The starting design is a 71-residue minibinder that lays its first helix across a NifU family protein from a Cloacimonadota bacterium. All structures and binding outcomes described here come from calculation, and none has been measured.

Target sequence: MSISVYSEITPNPSTLKFVIDKTIVDEPLDVATIEDAKEKSPLAVELFAITDVSGVYLGKNFVTVAKNGGNQWAEYEDTIITCIKDFLSENKNAVKKGYTGAVSTEYTEVEKKIIKVIEEEIRPAVAMDGGDIIFKAYEDGIVYLQMLGACAGCPSSTATLKMGVEMRLKEVVPEIEEVVQV

Starting design: SAEAEARRKRIAYLQEMYLHKSAQLQMLNRFFGLVKNPTDENYAKYYMFRDKILGKQQSDVDQIEETIRNQ

Folding the sequences together gives this model.
């Protein structure tokens, strides 16, 4: 079976989204370093071997790659596409067999409402841009979120994302005082 | 020539940046669209902020496009 992989421009010039015509992970996975990759993802290990790759985010049907060089994406694009196609065509798992990052957490009813909005409304919108947003905590009226992929390290989009997300969450949970990025 | 090659690389760089800035505009529209029912208290402030941010982003896109045109 041939695997279809094509690139999409993201709001972050340091990232590019590679869309894949199959699901590659059960849960999205951030791979920030080669050390992370060795623990978590054989696909990410191969991607980190490519010159200037500085981060990998695995979405359900896409990979967002971060680079730390001044060269244009045209210099890397075909190499990355070939790497992903070859890896997946061998029926390898993108996530290391046996790895689980899951932590069981009991959530309050307020936290469940926040998580539901994030999962159903916010994460799908962010995924279209090659990014992700993860609920970390809710304490004393403050919602703590982590931004990943194309959304990580992009200051202008980060402030605007916070404001849109914050206002939407306050619509559902009025007692929220603030949303902060961690 | 070396000058022609340098100009082509500069145009390609600007075109790539144009695409990223355009994607930022699409992202901003998507995130502002998350808000369903701004309260009366925040109604005018929300729309003024949205219009200011979107206007600035559109201006950035237009500026890059003009720079490309002048190459």
């Amino acid at each position: 079976m041939s695997i279809s992989v094509y690139s999409e421009i993201t709001p972050n010039p340091s990232t590019l989204k590679f869309v894949i015509d199959k699901t590659i992970v059960d849960e999205p996975l951030d791979v920030a370093t080669i050390e992370d990759a060795k623990e978590k993802s054989p696909l990410a290990v191969e991607l980190f071997a490519i010159t200037d790759v500085s981060g990998v985010y695995l979405g359900k049907n896409f990979v967002t790659v971060a680079k730390n060089g001044g060269n244009q994406w045209a210099e890397y694009e075909d190499t990355i596409i070939t790497c992903i196609k070859d890896f997946l065509s061998e029926n390898k798992n993108a996530v290391k067999k046996g790895y689980t990052g899951a932590v069981s957490t009991e959530y309050t009813e307020v936290e469940k409402k926040i998580i539901k909005v994030i999962e159903e409304e916010i994460r799908p919108a962010v995924a279209m841009d090659g990014g992700d947003i993860i609920f970390k905590a809710y304490e004393d009226g403050i919602v703590y979120l982590q931004m990943l992929g194309a959304c990580a390290g992009c200051p202008s989009s980060t402030a605007t994302l916070k404001m849109g997300v914050e206002m939407r969450l306050k619509e559902v949970v009025p007692e929220i005082e603030e949303v902060v990025q961690v | 020539s070396a000058e022609a090659e340098a100009r082509r690389k500069r145009i390609a760089y600007l075109q790539e940046m144009y695409l990223h800035k355009s994607a930022q505009l699409q992202m901003l529209n998507r995130f502002f669209g998350l808000v369903k029912n701004p309260t009366d208290e925040n109604y005018a402030k929300y729309y003024m902020f949205r219009d200011k941010i979107l206007g600035k982003q559109q201006s950035d896109v237009d500026q890059i496009e003009e720079t490309i045109r002048n190459q």

Along helix 1, binder residues L19, H20, A23 and Q24 follow the target loop from I9 to P13, with H20 and Q24 hydrogen bonding to its backbone. Binder M27, L28, F31 and F32 cover a largely nonpolar patch that includes target V126, T160 and L161, and binder R30 forms a salt bridge with target D129. In the following loop, the backbone of K36 and N37 hydrogen bonds to target E171. From helix 2, Y46 and F49 rest on target M167 and M163. This design is the first running best.

The first design combines R30H and L34Q, and predicted binding is about unchanged. The shorter histidine gives up the salt bridge to target D129 and only grazes M128. Glutamine at 34 trades leucine's contact with target R168 for a hydrogen bond to the backbone of E121. Gains and losses may cancel, but neither mutation is tested alone, and both are set aside.

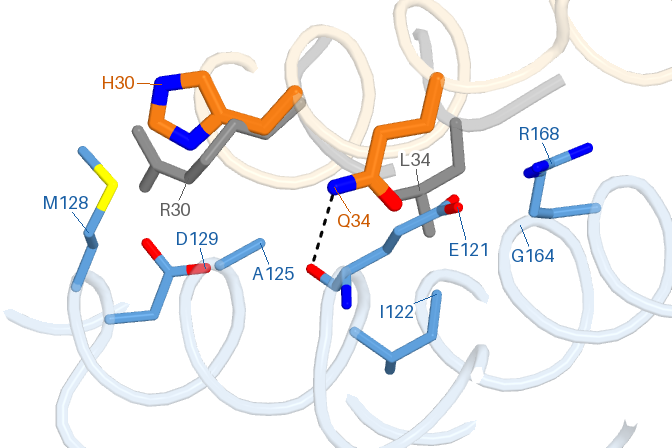
R30H and L34Q near target E121, M128, D129 and R168, with old side chains gray, new ones orange and target residues blue. Throughout, dashed lines are the polar contacts of just the one model drawn; only those that persist from model to model count as bonds in the text.

M27Q also leaves the prediction level. Methionine lies against target P11, D129 and S157; glutamine keeps P11 and D129 and hydrogen bonds to the latter. The pocket seems to accept an amide of similar length, but the starting design remains the running best.

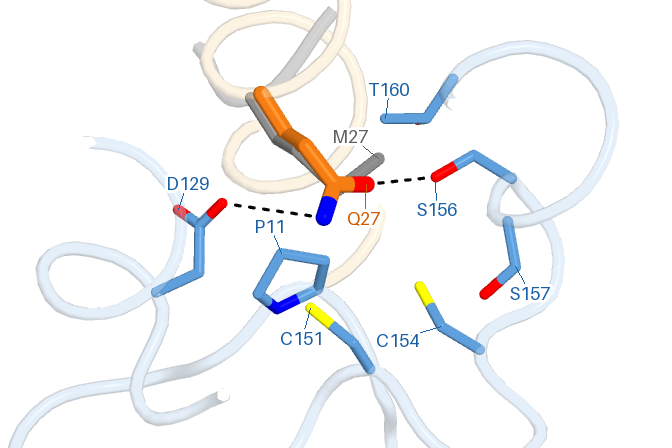
M27Q among target P11, D129 and S157.

With K9Q and A23L together, predicted binding is weaker. Binder K9 only brushes target Q72, and glutamine there makes no lasting contact. Leucine at 23 adds target I9 to alanine's contacts with T10 and P11, while binder R30 and F31 both lose target A125. The larger side chain may shift the helix, though the lysine mutation could contribute.

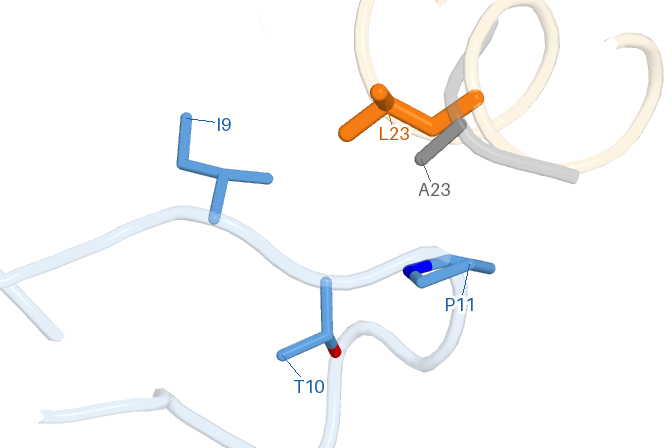
A23L beside target I9, T10 and P11.

H20F makes no appreciable difference to predicted binding. Histidine touches target I9 and P13 and hydrogen bonds to the backbone of T10. Phenylalanine cannot form that bond, but spreads over more of the loop and reaches target W73. Broader packing plausibly offsets the lost bond, and H20 stays.

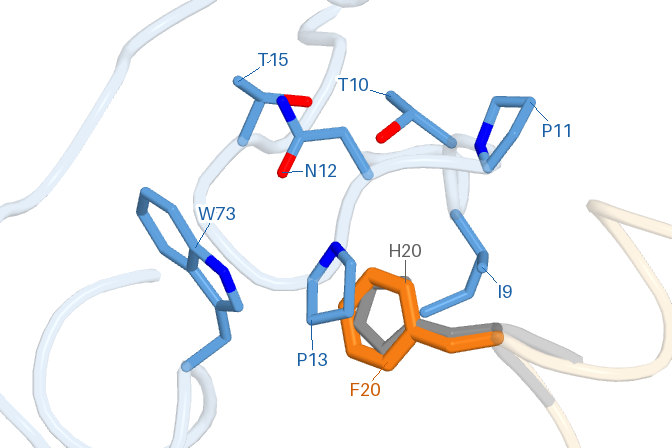
H20F with target I9, T10, N12, P13 and W73.

Pairing A23P with L34E brings a large predicted loss. The calculation cannot place this binder reliably, so there are no new contacts to read. Proline lacks the backbone NH that a helix needs and may distort the stretch facing target T10 and P11. Glutamate at 34 introduces a charge near target R168 but also near the acidic E121. Either mutation could be responsible.

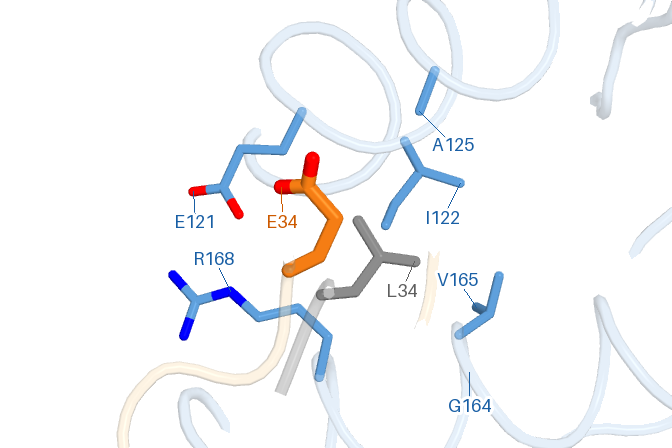
L34E near target E121, I122 and R168.

The design carrying K36R and G55A is predicted to bind about as well as the running best. Arginine keeps the backbone hydrogen bond to target E171 and adds a salt bridge to E121, but its charge lies close to that of target R168, which may cancel the benefit. Position 55, in helix 2, stays off the target with either residue. Neither mutation is kept.

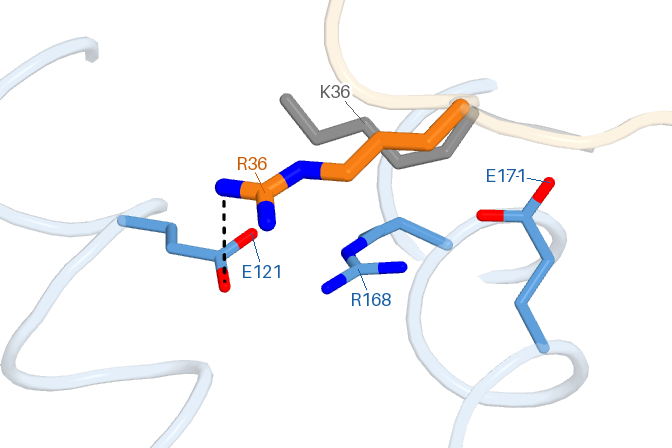
K36R with target E121, R168 and E171.

N42D, in helix 2, is predicted to bind more tightly. Asparagine has no consistent contact with the target, whereas aspartate sits against target M167. The surroundings shift too: binder F32 moves from target T160 to M167, L34 moves from R168 to I122, M27 gains L161, and Y46 leaves M167. An acid is no obvious partner for methionine, so the gain may come from this resettling. N42D is carried forward in the new running best.

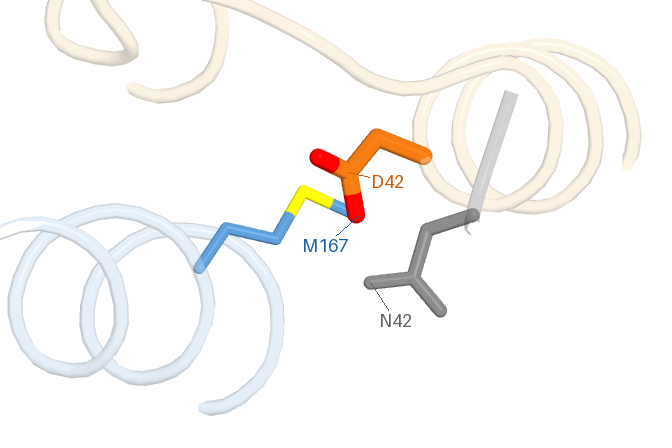
N42D beside target M167, with the old binder laid onto the new pose.

Adding M27Q and F31M to that design gives a further predicted gain. Glutamine retains methionine's contacts with target P11, D129, S157, T160 and L161 and adds a hydrogen bond to S157. At 31, phenylalanine touches target A125, V126, L161 and V165, while the slimmer methionine lies on L161 and G164. Binder L28 also reaches target M163. A flexible chain may let the helix settle more comfortably, but although M27Q was neutral in the starting design, the credit here belongs to the pair. Both join the running best.

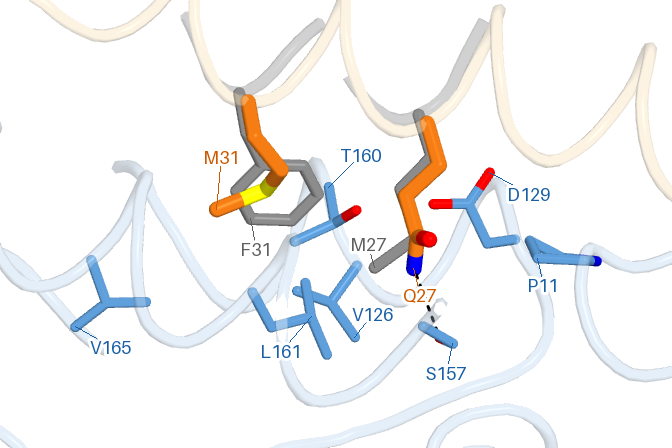
M27Q and F31M among target P11, V126, D129, S157 and L161.

M31A with F32D is strongly disfavored by the calculation, which finds no dependable binding arrangement. In the running best, M31 covers target L161 and G164, and F32 covers M167. Alanine removes most of one nonpolar side chain and aspartate replaces the other with a charge, so the pair probably strips the hydrophobic center of the interface.

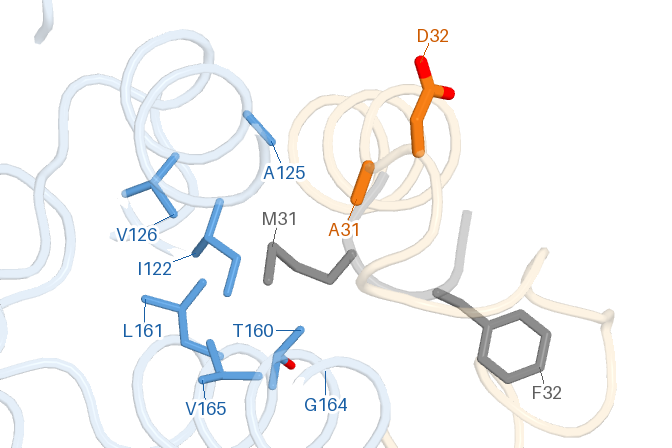
M31A and F32D near target L161, G164 and V165, with the variant laid onto the earlier design's pose.

For K36N, predicted binding holds steady. Asparagine loses lysine's contact with target R168, along with the repulsion between their positive charges, and the backbone hydrogen bond to target E171 survives. Lysine, arginine and asparagine all preserve that bond, suggesting that the main chain matters most here. K36 is retained.

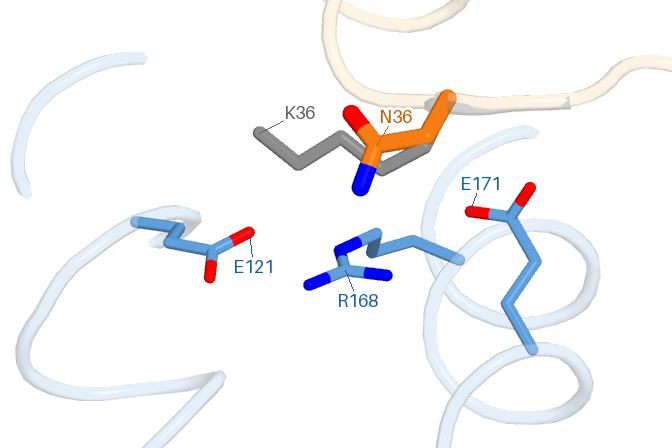
K36N with target E121, R168 and E171.

The combination of E16D and K45Y is a poorer predicted binder. Glutamate at 16, in helix 1, skims target P13, Q72 and W73, and the shorter aspartate falls out of reach. Tyrosine at 45, in helix 2, touches target M167 just as lysine does. Elsewhere, binder A23 loses target I9 and Q27 loses L161. These small changes do not show which mutation is costly.

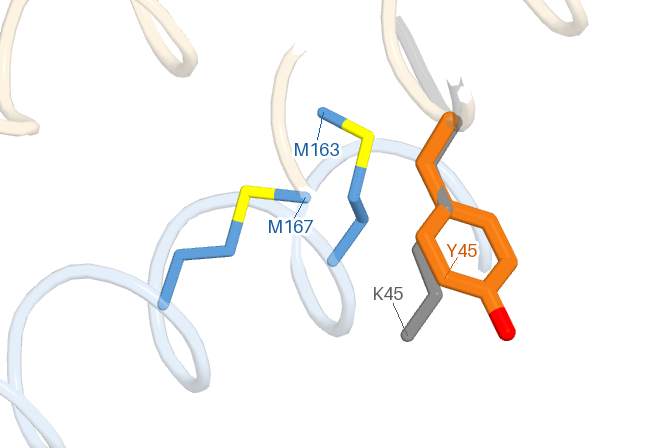
K45Y beside target M163 and M167.

K45R yields neither a predicted gain nor a loss. Arginine keeps the contact with target M167, extends to M163 and forms a salt bridge with E166. Charged pairs near solvent often add little, because water already satisfies both partners, and that may apply here. The running best keeps lysine.

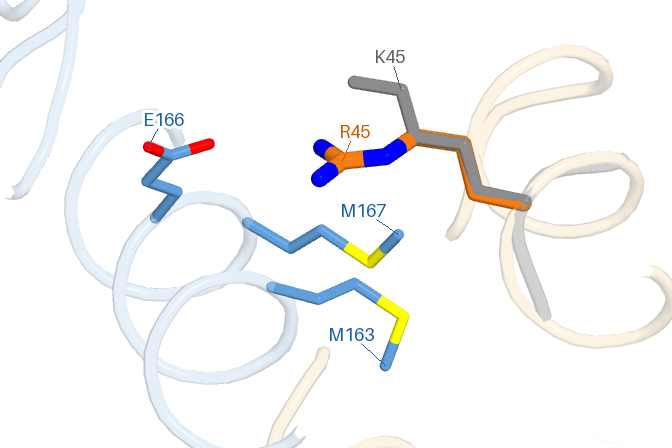
K45R with target M163, E166 and M167.

A23I on its own weakens predicted binding. Isoleucine meets the same target residues as alanine, I9, T10 and P11, while binder M17 loses its contact with target P13. The added bulk finds no new partner and may push the helix off the loop. Together with the leucine design, this suggests that position 23 has little room.

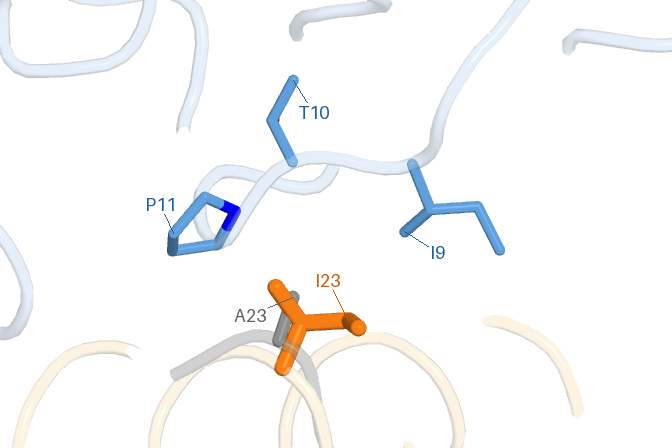
A23I against target I9, T10 and P11.

Predicted binding is also weaker for L34F with D42A. Phenylalanine adds target E121 and R168 to leucine's contacts with I122 and A125, and alanine at 42 still touches target M167. However, binder A23 loses target I9, L28 loses M163, and M31 exchanges G164 for T160. The ring may disturb the helix's seating, or the loss of aspartate may undo its earlier benefit; this design cannot separate the two.

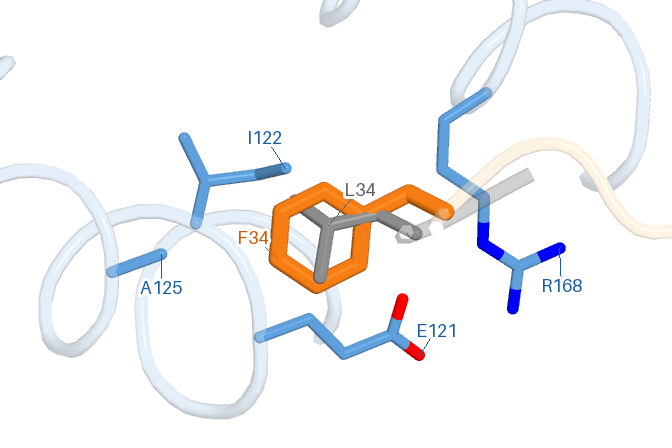
L34F among target E121, I122, A125 and R168.

Q24L comes out about even with the running best in predicted binding. Glutamine hydrogen bonds to target S156 and the backbone of P11. Leucine replaces those bonds with packing against P11, S156 and S157, while binder Q27 loses S157 and gains a hydrogen bond to target D129. The exchange appears balanced, and Q24 stays.

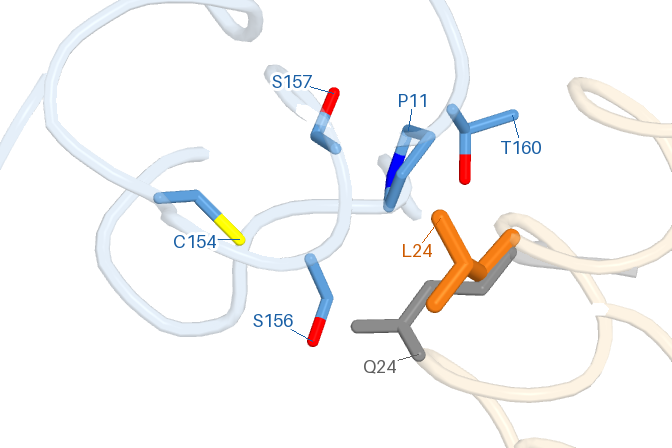
Q24L with target P11, S156 and S157.

The best design overall carries M27Q, F31M and N42D, and its predicted binding is far stronger than that of the starting design, with a confidently modelled interface.

Final design: SAEAEARRKRIAYLQEMYLHKSAQLQQLNRMFGLVKNPTDEDYAKYYMFRDKILGKQQSDVDQIEETIRNQ

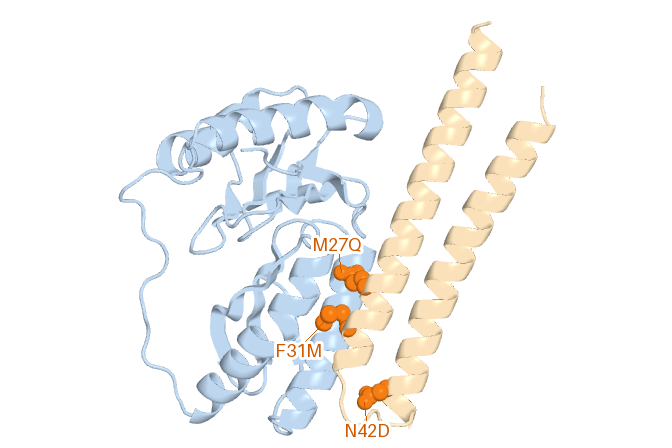
The whole final complex, with the target pale blue, the binder pale orange and the side chains that differ from the start as orange spheres.

The predictions favor a helix that lies close along the target's I9 to P13 loop, with a small residue, alanine, at binder position 23. On either side, positions 20 and 24 accept hydrogen bonding or nonpolar packing. At the center, they favor glutamine at 27, reaching target S157, together with methionine at 31. The nonpolar L28, M31, F32 and F49 cover the target surface from T160 to M167, and L34 covers I122 and A125.

Around this center, aspartate is favored over asparagine at binder position 42, next to target M167. The best design keeps R30 paired with target D129, although that bridge may be replaceable, and holds target E171 through the backbone of residues 36 and 37. Extra salt bridges from positions 36 and 45 bring no predicted gain.

The clearest thing to avoid is bulk at binder position 23. On the evidence of paired mutations, the predictions also argue against proline there, against glutamate or phenylalanine at 34, and against giving up the nonpolar side chains at 31 and 32.